# Design review: a minibinder against a BFN domain-containing protein

The binder covered a surface made of a short strand, a helix and the loop after it, and a helical stretch near the target's C-terminus. Aromatic and aliphatic side chains lay there among polar and charged ones. The target was a BFN domain-containing protein from unclassified Elusimicrobiota, possibly one domain of the full protein.

Target sequence: MILCKIETVSFDETAQMGIVLLVEEHGERAVPIWVGIFETQAIMIKIKETHFPRPLTHDLLKSCMEKLGGKVEYVLINDILDNTFYAQIHIVKDDRKDILDSRPSDAIALAVRVNVPIYVNEKVFEFSGVNKENFLKDQKEKLYLSYLESLEDDDMGKLKH

Starting minibinder, 85 residues: MTSRERFEILLDEFIKLGKNPDSSFKDIKYFFFRLIGVIMKLPDEGEKEEFKKELDDAFREVVEASEDGARILQLYMAFGKVDFL

A model of the two together, with the target as the first chain:
Amino acid sequence: MILCKIETVSFDETAQMGIVLLVEEHGERAVPIWVGIFETQAIMIKIKETHFPRPLTHDLLKSCMEKLGGKVEYVLINDILDNTFYAQIHIVKDDRKDILDSRPSDAIALAVRVNVPIYVNEKVFEFSGVNKENFLKDQKEKLYLSYLESLEDDDMGKLKH
Amino acid sequence: MTSRERFEILLDEFIKLGKNPDSSFKDIKYFFFRLIGVIMKLPDEGEKEEFKKELDDAFREVVEASEDGARILQLYMAFGKVDFL
């Protein structure tokens, strides 16, 4: 299993989904993980250090696990089957290890809250890996095109300039 | 007018409109992409990173003014792309 970090989190308006880009800590491979918009929000709020006045579901999950004496050791994006990503939350309680099956989005949202490593299995990189710099370049191009579209809307309005 | 001065004027309007729940997302988006335009035209990468941080801080301020999860989601969906600058 390969140690990864979250490089970016973004929304794809066309797909109405978020993209979490996990990158090798010491390499150039990345895995784009498509996640639901609410789970993307949970991840972005934590990464952006946004103060949110009420606990999110993943904050509640963290609190519940901690009050029951469980401690997250790490999370693992362990498999992909039929275009579905699978994750594991590795927990220790009273020196005993246990594993929860999880969606990658929930595992990542928890990992950022408890500040634990995110790993990805080699199989996931093999099936879904992309070059980090190429992916980032494509996303910058999409932003640039959105900027150009905003100028065309202004041209339609003409008097706003 | 300097790029700094232009950015600050646009940023103030972005924050003002973003915090107003009655503002249209079209108007907020107009100022957001004008801010993107200023950043993209800067010649220095260090200055770009500074302006990107200011925009990110402004976006967080706009989001934190809302106590409504649905609005927070809408803001992230519309404007959460700053990381790609």
């Amino acid at each position: 299993m390969i140690l990864c970090k979250i490089e970016t989190v973004s929304f794809d308006e066309t797909a109405q989904m978020g993209i979490v880009l996990l990158v090798e800590e010491h390499g150039e491979r990345a895995v784009p993980i498509w996640v639901g918009i609410f789970e993307t929000q949970a991840i972005m709020i934590k990464i952006k250090e946004t103060h949110f006045p009420r606990p999110l579901t993943h904050d509640l999950l963290k609190s519940c696990m901690e009050k029951l004496g469980g401690k997250v050791e790490y999370v693992l994006i362990n498999d992909i089957l039929d275009n579905t990503f699978y994750a594991q939350i590795h927990i220790v309680k009273d020196d005993r290890k246990d594993i929860l099956d999880s969606r990658p989005s929930d595992a990542i949202a928890l990992a950022v809250r408890v500040n634990v490593p995110i790993y990805v299995n080699e199989k996931v990189f093999e099936f879904s890996g992309v070059n980090k710099e190429n992916f980032l370049k494509d996303q910058k191009e999409k932003l640039y095109l959105s900027y150009l579209e905003s100028l065309e809307d202004d041209d339609m309005g003409k008097l706003k300039h | 007018m300097t790029s700094r001065e232009r950015f600050e004027i646009l940023l103030d309007e972005f924050i003002k409109l973003g915090k107003n729940p009655d503002s249209s997302f079209k108007d907020i988006k107009y100022f957001f992409f004008r801010l993107i335009g200023v950043i993209m035209k800067l010649p220095d990468e260090g200055e770009k990173e500074e302006f990107k941080k200011e925009l990110d801080d402004a976006f967080r301020e706009v989001v934190e003014a809302s106590e409504d999860g649905a609005r927070i989601l809408q803001l992230y969906m519309a404007f959460g792309k700053v990381d790609f600058l």

All structures, and the effect of every change on binding, were predicted by computer rather than measured. Each candidate was made from the running best, initially the starting design.

## 1. E64W

E64, in binder helix 3, lay against target T50 and H51 and hydrogen-bonded to the H51 backbone. E64W was predicted to render the binder less potent. No reliable bound arrangement emerged. Tryptophan probably fitted this loop poorly, being bulky and lacking glutamate's hydrogen-bond acceptors.

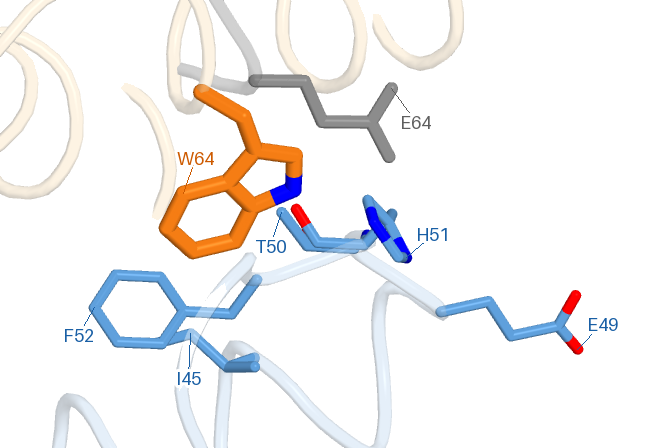
E64W laid onto the earlier pose, with the old side chain gray, the new one orange, and target residues including T50, H51 and F52 blue. These views use one predicted model apiece and draw its polar contacts as dashes; a bond that most other predictions lack is treated as absent in the text.

## 2. F84H

F84, in binder helix 4, touched target T8, S10 and Q139. Relative to the running best, F84H made a roughly equivalent binder in the prediction. Histidine kept S10 and Q139 and exchanged T8 for L143, perhaps an even trade. The starting design stayed in place.

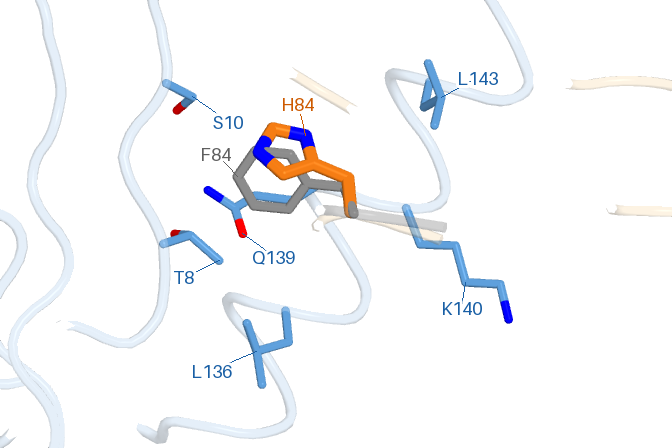
F84H among target T8, S10, Q139 and L143.

## 3. Y76F

Y76, in binder helix 4, rested on target F11, M44 and I45 and hydrogen-bonded to T50. With Y76F, predicted binding moved sharply upward.

Phenylalanine contacted target Q41, M44, I45 and T50. Elsewhere, binder F79 reached target K48 and binder K81 formed a salt bridge with target E13, while binder L73 left target F38. This largely nonpolar site probably suited a ring with no hydroxyl to bury, even at the price of a hydrogen bond. The Y76F design became the running best.

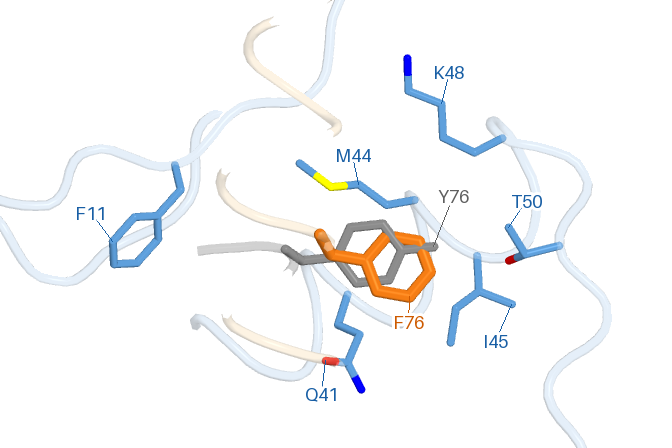
Y76F beside target F11, Q41, M44, I45 and T50.

## 4. M77K

M77, in binder helix 4, leaned on target F11. The binder with M77K was predicted to underperform the running best by a wide margin. It could not be placed on the target with confidence. Putting a charge against the aromatic ring, where methionine had offered a nonpolar surface, was the likely cost.

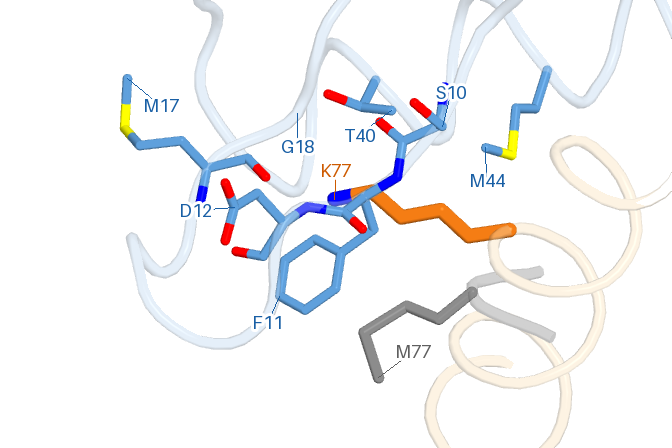
M77K laid onto the earlier pose, near target S10, F11, D12 and M44.

## 5. F84H

With Y76F in place, binder F84 touched target L136 as well as T8, S10 and Q139. Here F84H rendered the binder far less potent in the prediction.

Histidine met T8, Q139 and L143. Binder F76, F79 and K81 lost their respective contacts with target T50, K48 and E13, although binder V63 gained T50 and F52. Phenylalanine may have been better seated than in the starting design, leaving more to lose to a smaller, more polar ring.

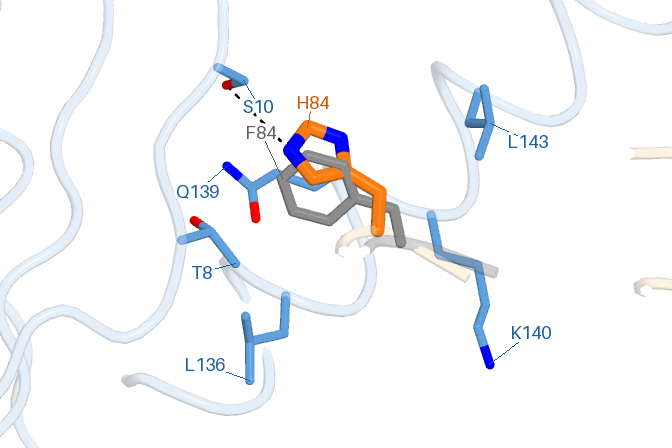
F84H with target T8, S10, L136, Q139 and L143.

## 6. I36V and M77K

I36, in binder helix 2, grazed target Y147, while binder M77 lay on target F11. Relative to the running best, I36V with M77K made a much poorer predicted binder. No dependable complex emerged. M77K alone had behaved similarly, so the effect of valine remained unknown.

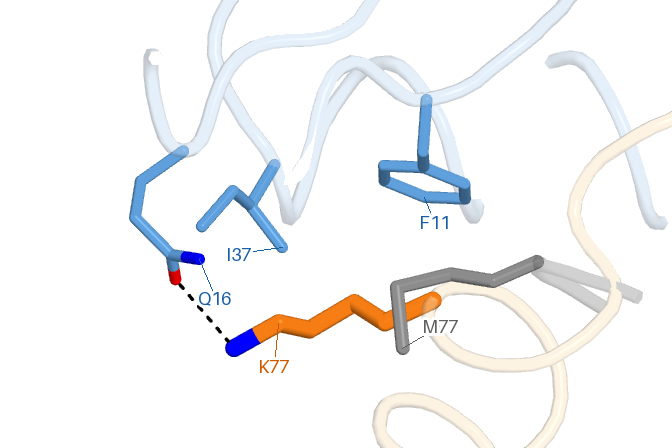
M77K near target F11, Q16 and I37.

## 7. F79M and F84H

In binder helix 4, F79 contacted target K48, and F84 sat among target T8, S10, L136 and Q139. With F79M and F84H, computed binding went down.

Methionine kept K48, while histidine touched only Q139 and L143. The decline was milder than with F84H alone on this background, so the flexible methionine may have partly offset the histidine.

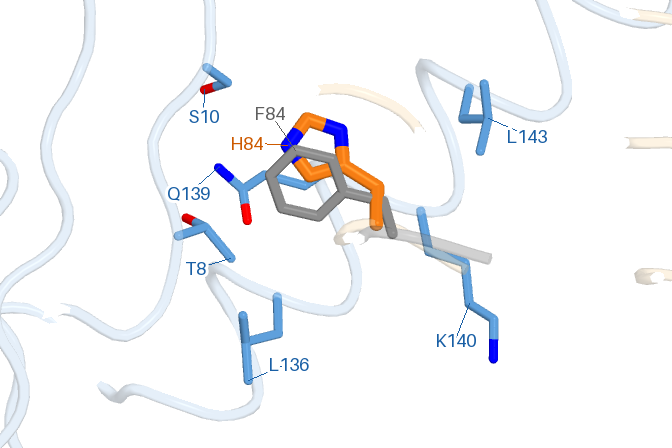
F84H amid target S10, L136, Q139 and L143.

## 8. M40Y

M40, in binder helix 2, lay against target Y144 and Y147. The binder with M40Y was expected to fall far short of the running best.

The new tyrosine retained only Y144. Binder F76, F79 and F84 lost target T50, K48 and L136 respectively, despite gains elsewhere. The rigid ring may have shifted the binder where methionine could adapt.

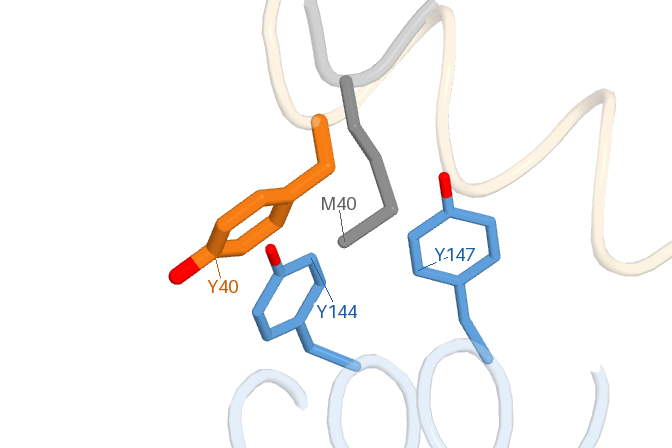
M40Y beside target Y144 and Y147.

## 9. M40Y and F84H

Binder M40 touched target Y144 and Y147, and binder F84 touched target T8, S10, L136 and Q139. Together, M40Y and F84H were predicted to render the binder much less potent.

Y40 contacted both tyrosines and hydrogen-bonded to the Y144 backbone, while H84 hydrogen-bonded to Q139 and touched L143. These bonds apparently did not compensate for helix 4 contacts lost at target T50, K48 and E13.

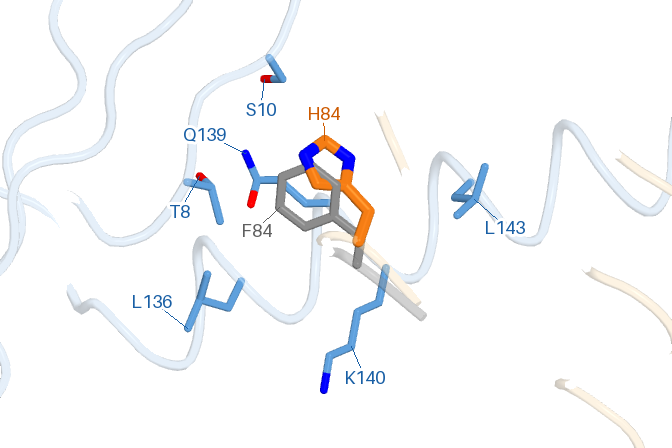
F84H near target L136, Q139, K140 and L143.

## 10. F33H and L85Y

F33, in binder helix 2, covered target S146, Y147 and S150, and the binder's terminal L85 touched target L143. Relative to the running best, F33H with L85Y made a far poorer binder in the modelling. Its placement was uncertain. Both changes added polarity at packing sites, but their effects could not be separated.

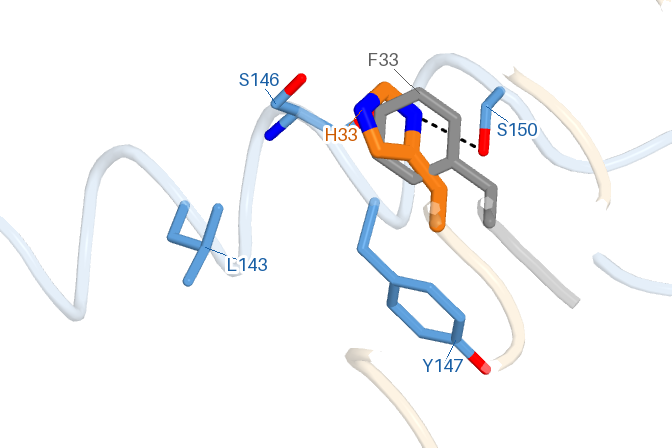
F33H with target L143, S146, Y147 and S150.

## 11. Y30E and F84H

Y30, in binder helix 2, brushed target K158, while binder F84 spanned target T8, S10, L136 and Q139. With Y30E and F84H, predicted binding turned steeply downward.

Glutamate found no lasting partner, despite the nearby lysine. Histidine hydrogen-bonded to S10 and touched Q139 and L143. F84H alone could have accounted for the drop, leaving the role of Y30E unresolved.

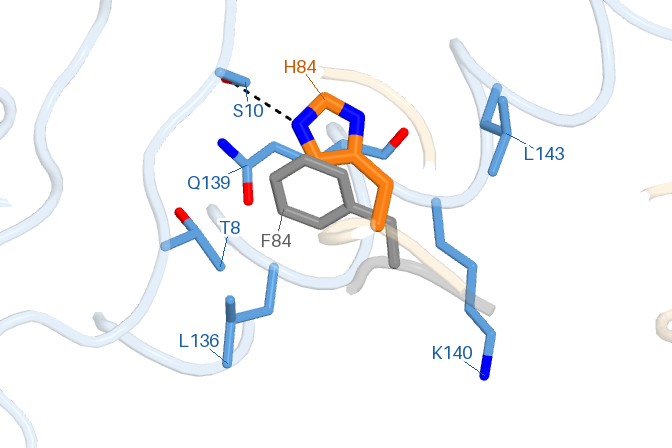
F84H alongside target T8, S10, Q139 and L143.

## 12. F33K

The ring of binder F33 lay across target S146, Y147 and S150. The binder with F33K was predicted to trail the running best badly. No bound position could be trusted. A flexible, charged chain probably could not replace a broad aromatic face against this helix.

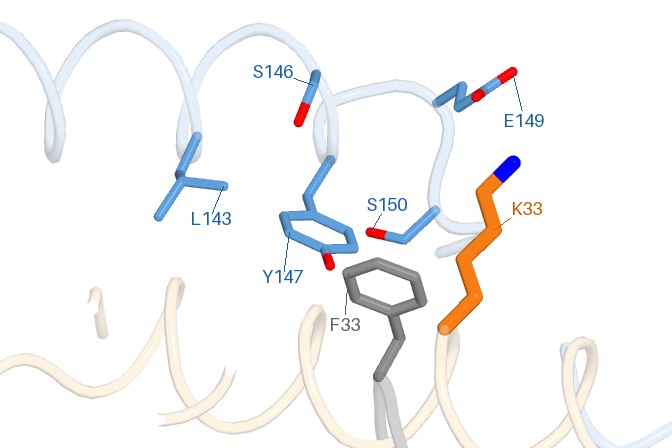
F33K near target S146, Y147, E149 and S150.

## 13. K81R

K81, in binder helix 4, formed a salt bridge with target E13 and rested on target L143. K81R rendered the binder far less potent in the prediction. Arginine kept L143 but hydrogen-bonded to target S146 instead of pairing with E13. Positive charge alone was apparently not enough.

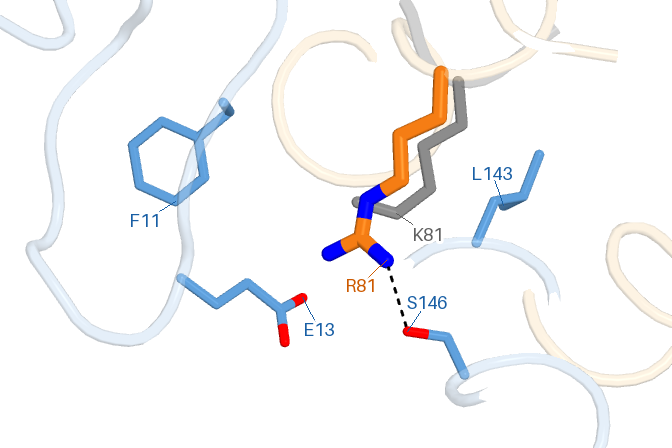
K81R among target F11, E13, L143 and S146.

## 14. K81Q

This change replaced the same binder lysine, between target E13 and L143, with a neutral amide. Relative to the running best, K81Q made a much weaker predicted binder.

Glutamine only skimmed L143, and binder K29 took over the salt bridge to E13. Together with K81R, this suggested that lysine's particular reach and shape mattered.

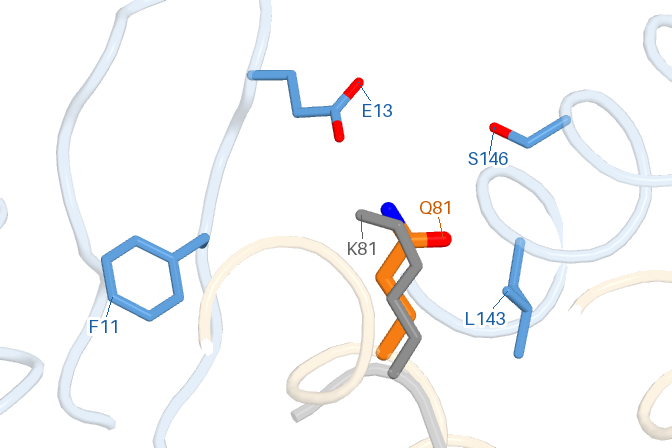
K81Q among target F11, E13, L143 and S146.

## 15. V63I and A78L

V63, in binder helix 3, made marginal contact with target T50, and A78, in helix 4, had no consistent target contact. The binder with V63I and A78L was predicted to outbind the running best, and both changes were kept.

Neither new side chain steadily touched the target, and binder K81 lost its salt bridge to target E13, so the contacts did not explain the gain. Better packing within the binder was one possibility, with neither change tested alone.

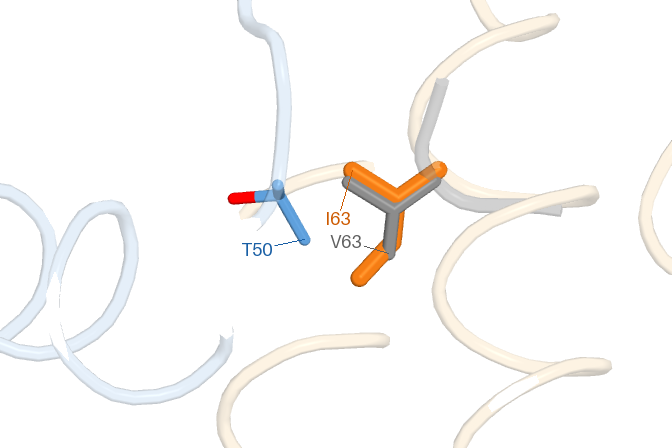
V63I near target T50.

## The resulting design

The best design overall carried V63I, Y76F and A78L. It was predicted to bind far better than the starting design, with a confidently modelled interface.

Final sequence: MTSRERFEILLDEFIKLGKNPDSSFKDIKYFFFRLIGVIMKLPDEGEKEEFKKELDDAFREVIEASEDGARILQLFMLFGKVDFL

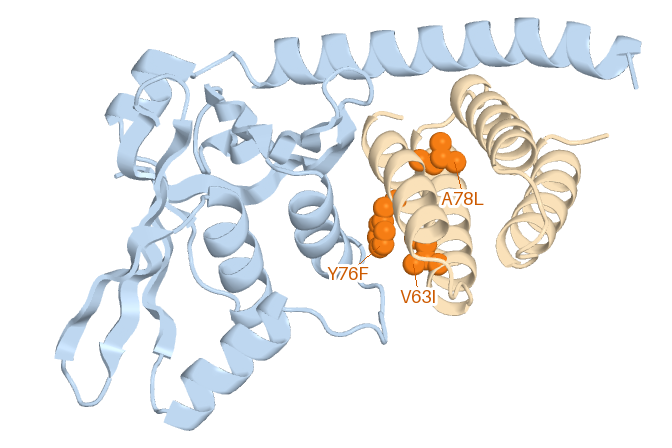
The whole final complex, with the target pale blue, the binder pale orange and the side chains that differ from the start as orange spheres.

## What the target wanted from a binder

The predictions favored a nonpolar face on binder helix 4. Phenylalanine outdid tyrosine at position 76, against target F11, Q41, M44, I45 and T50, with M77 beside it on F11. Once F76 was present, phenylalanine was preferred to histidine at 84, between the target's strand and L136. Lysine beat arginine and glutamine at 81, beside target L143, although its salt bridge appeared dispensable.

On binder helix 2, they favored aromatic F33 against target S146, Y147 and S150, and flexible M40 against Y144 and Y147. On helix 3, hydrogen-bonding E64 suited target H51 better than tryptophan did. Binder I63 and L78 were favored as a pair. The final salt bridges from binder R34 and D83 to target D154 and K48 went untested.

The changes to avoid, by these predictions, were lysine at binder positions 33 and 77, bulky rings at 40 and 64, and trading nonpolar packing at 84 for a hydrogen bond.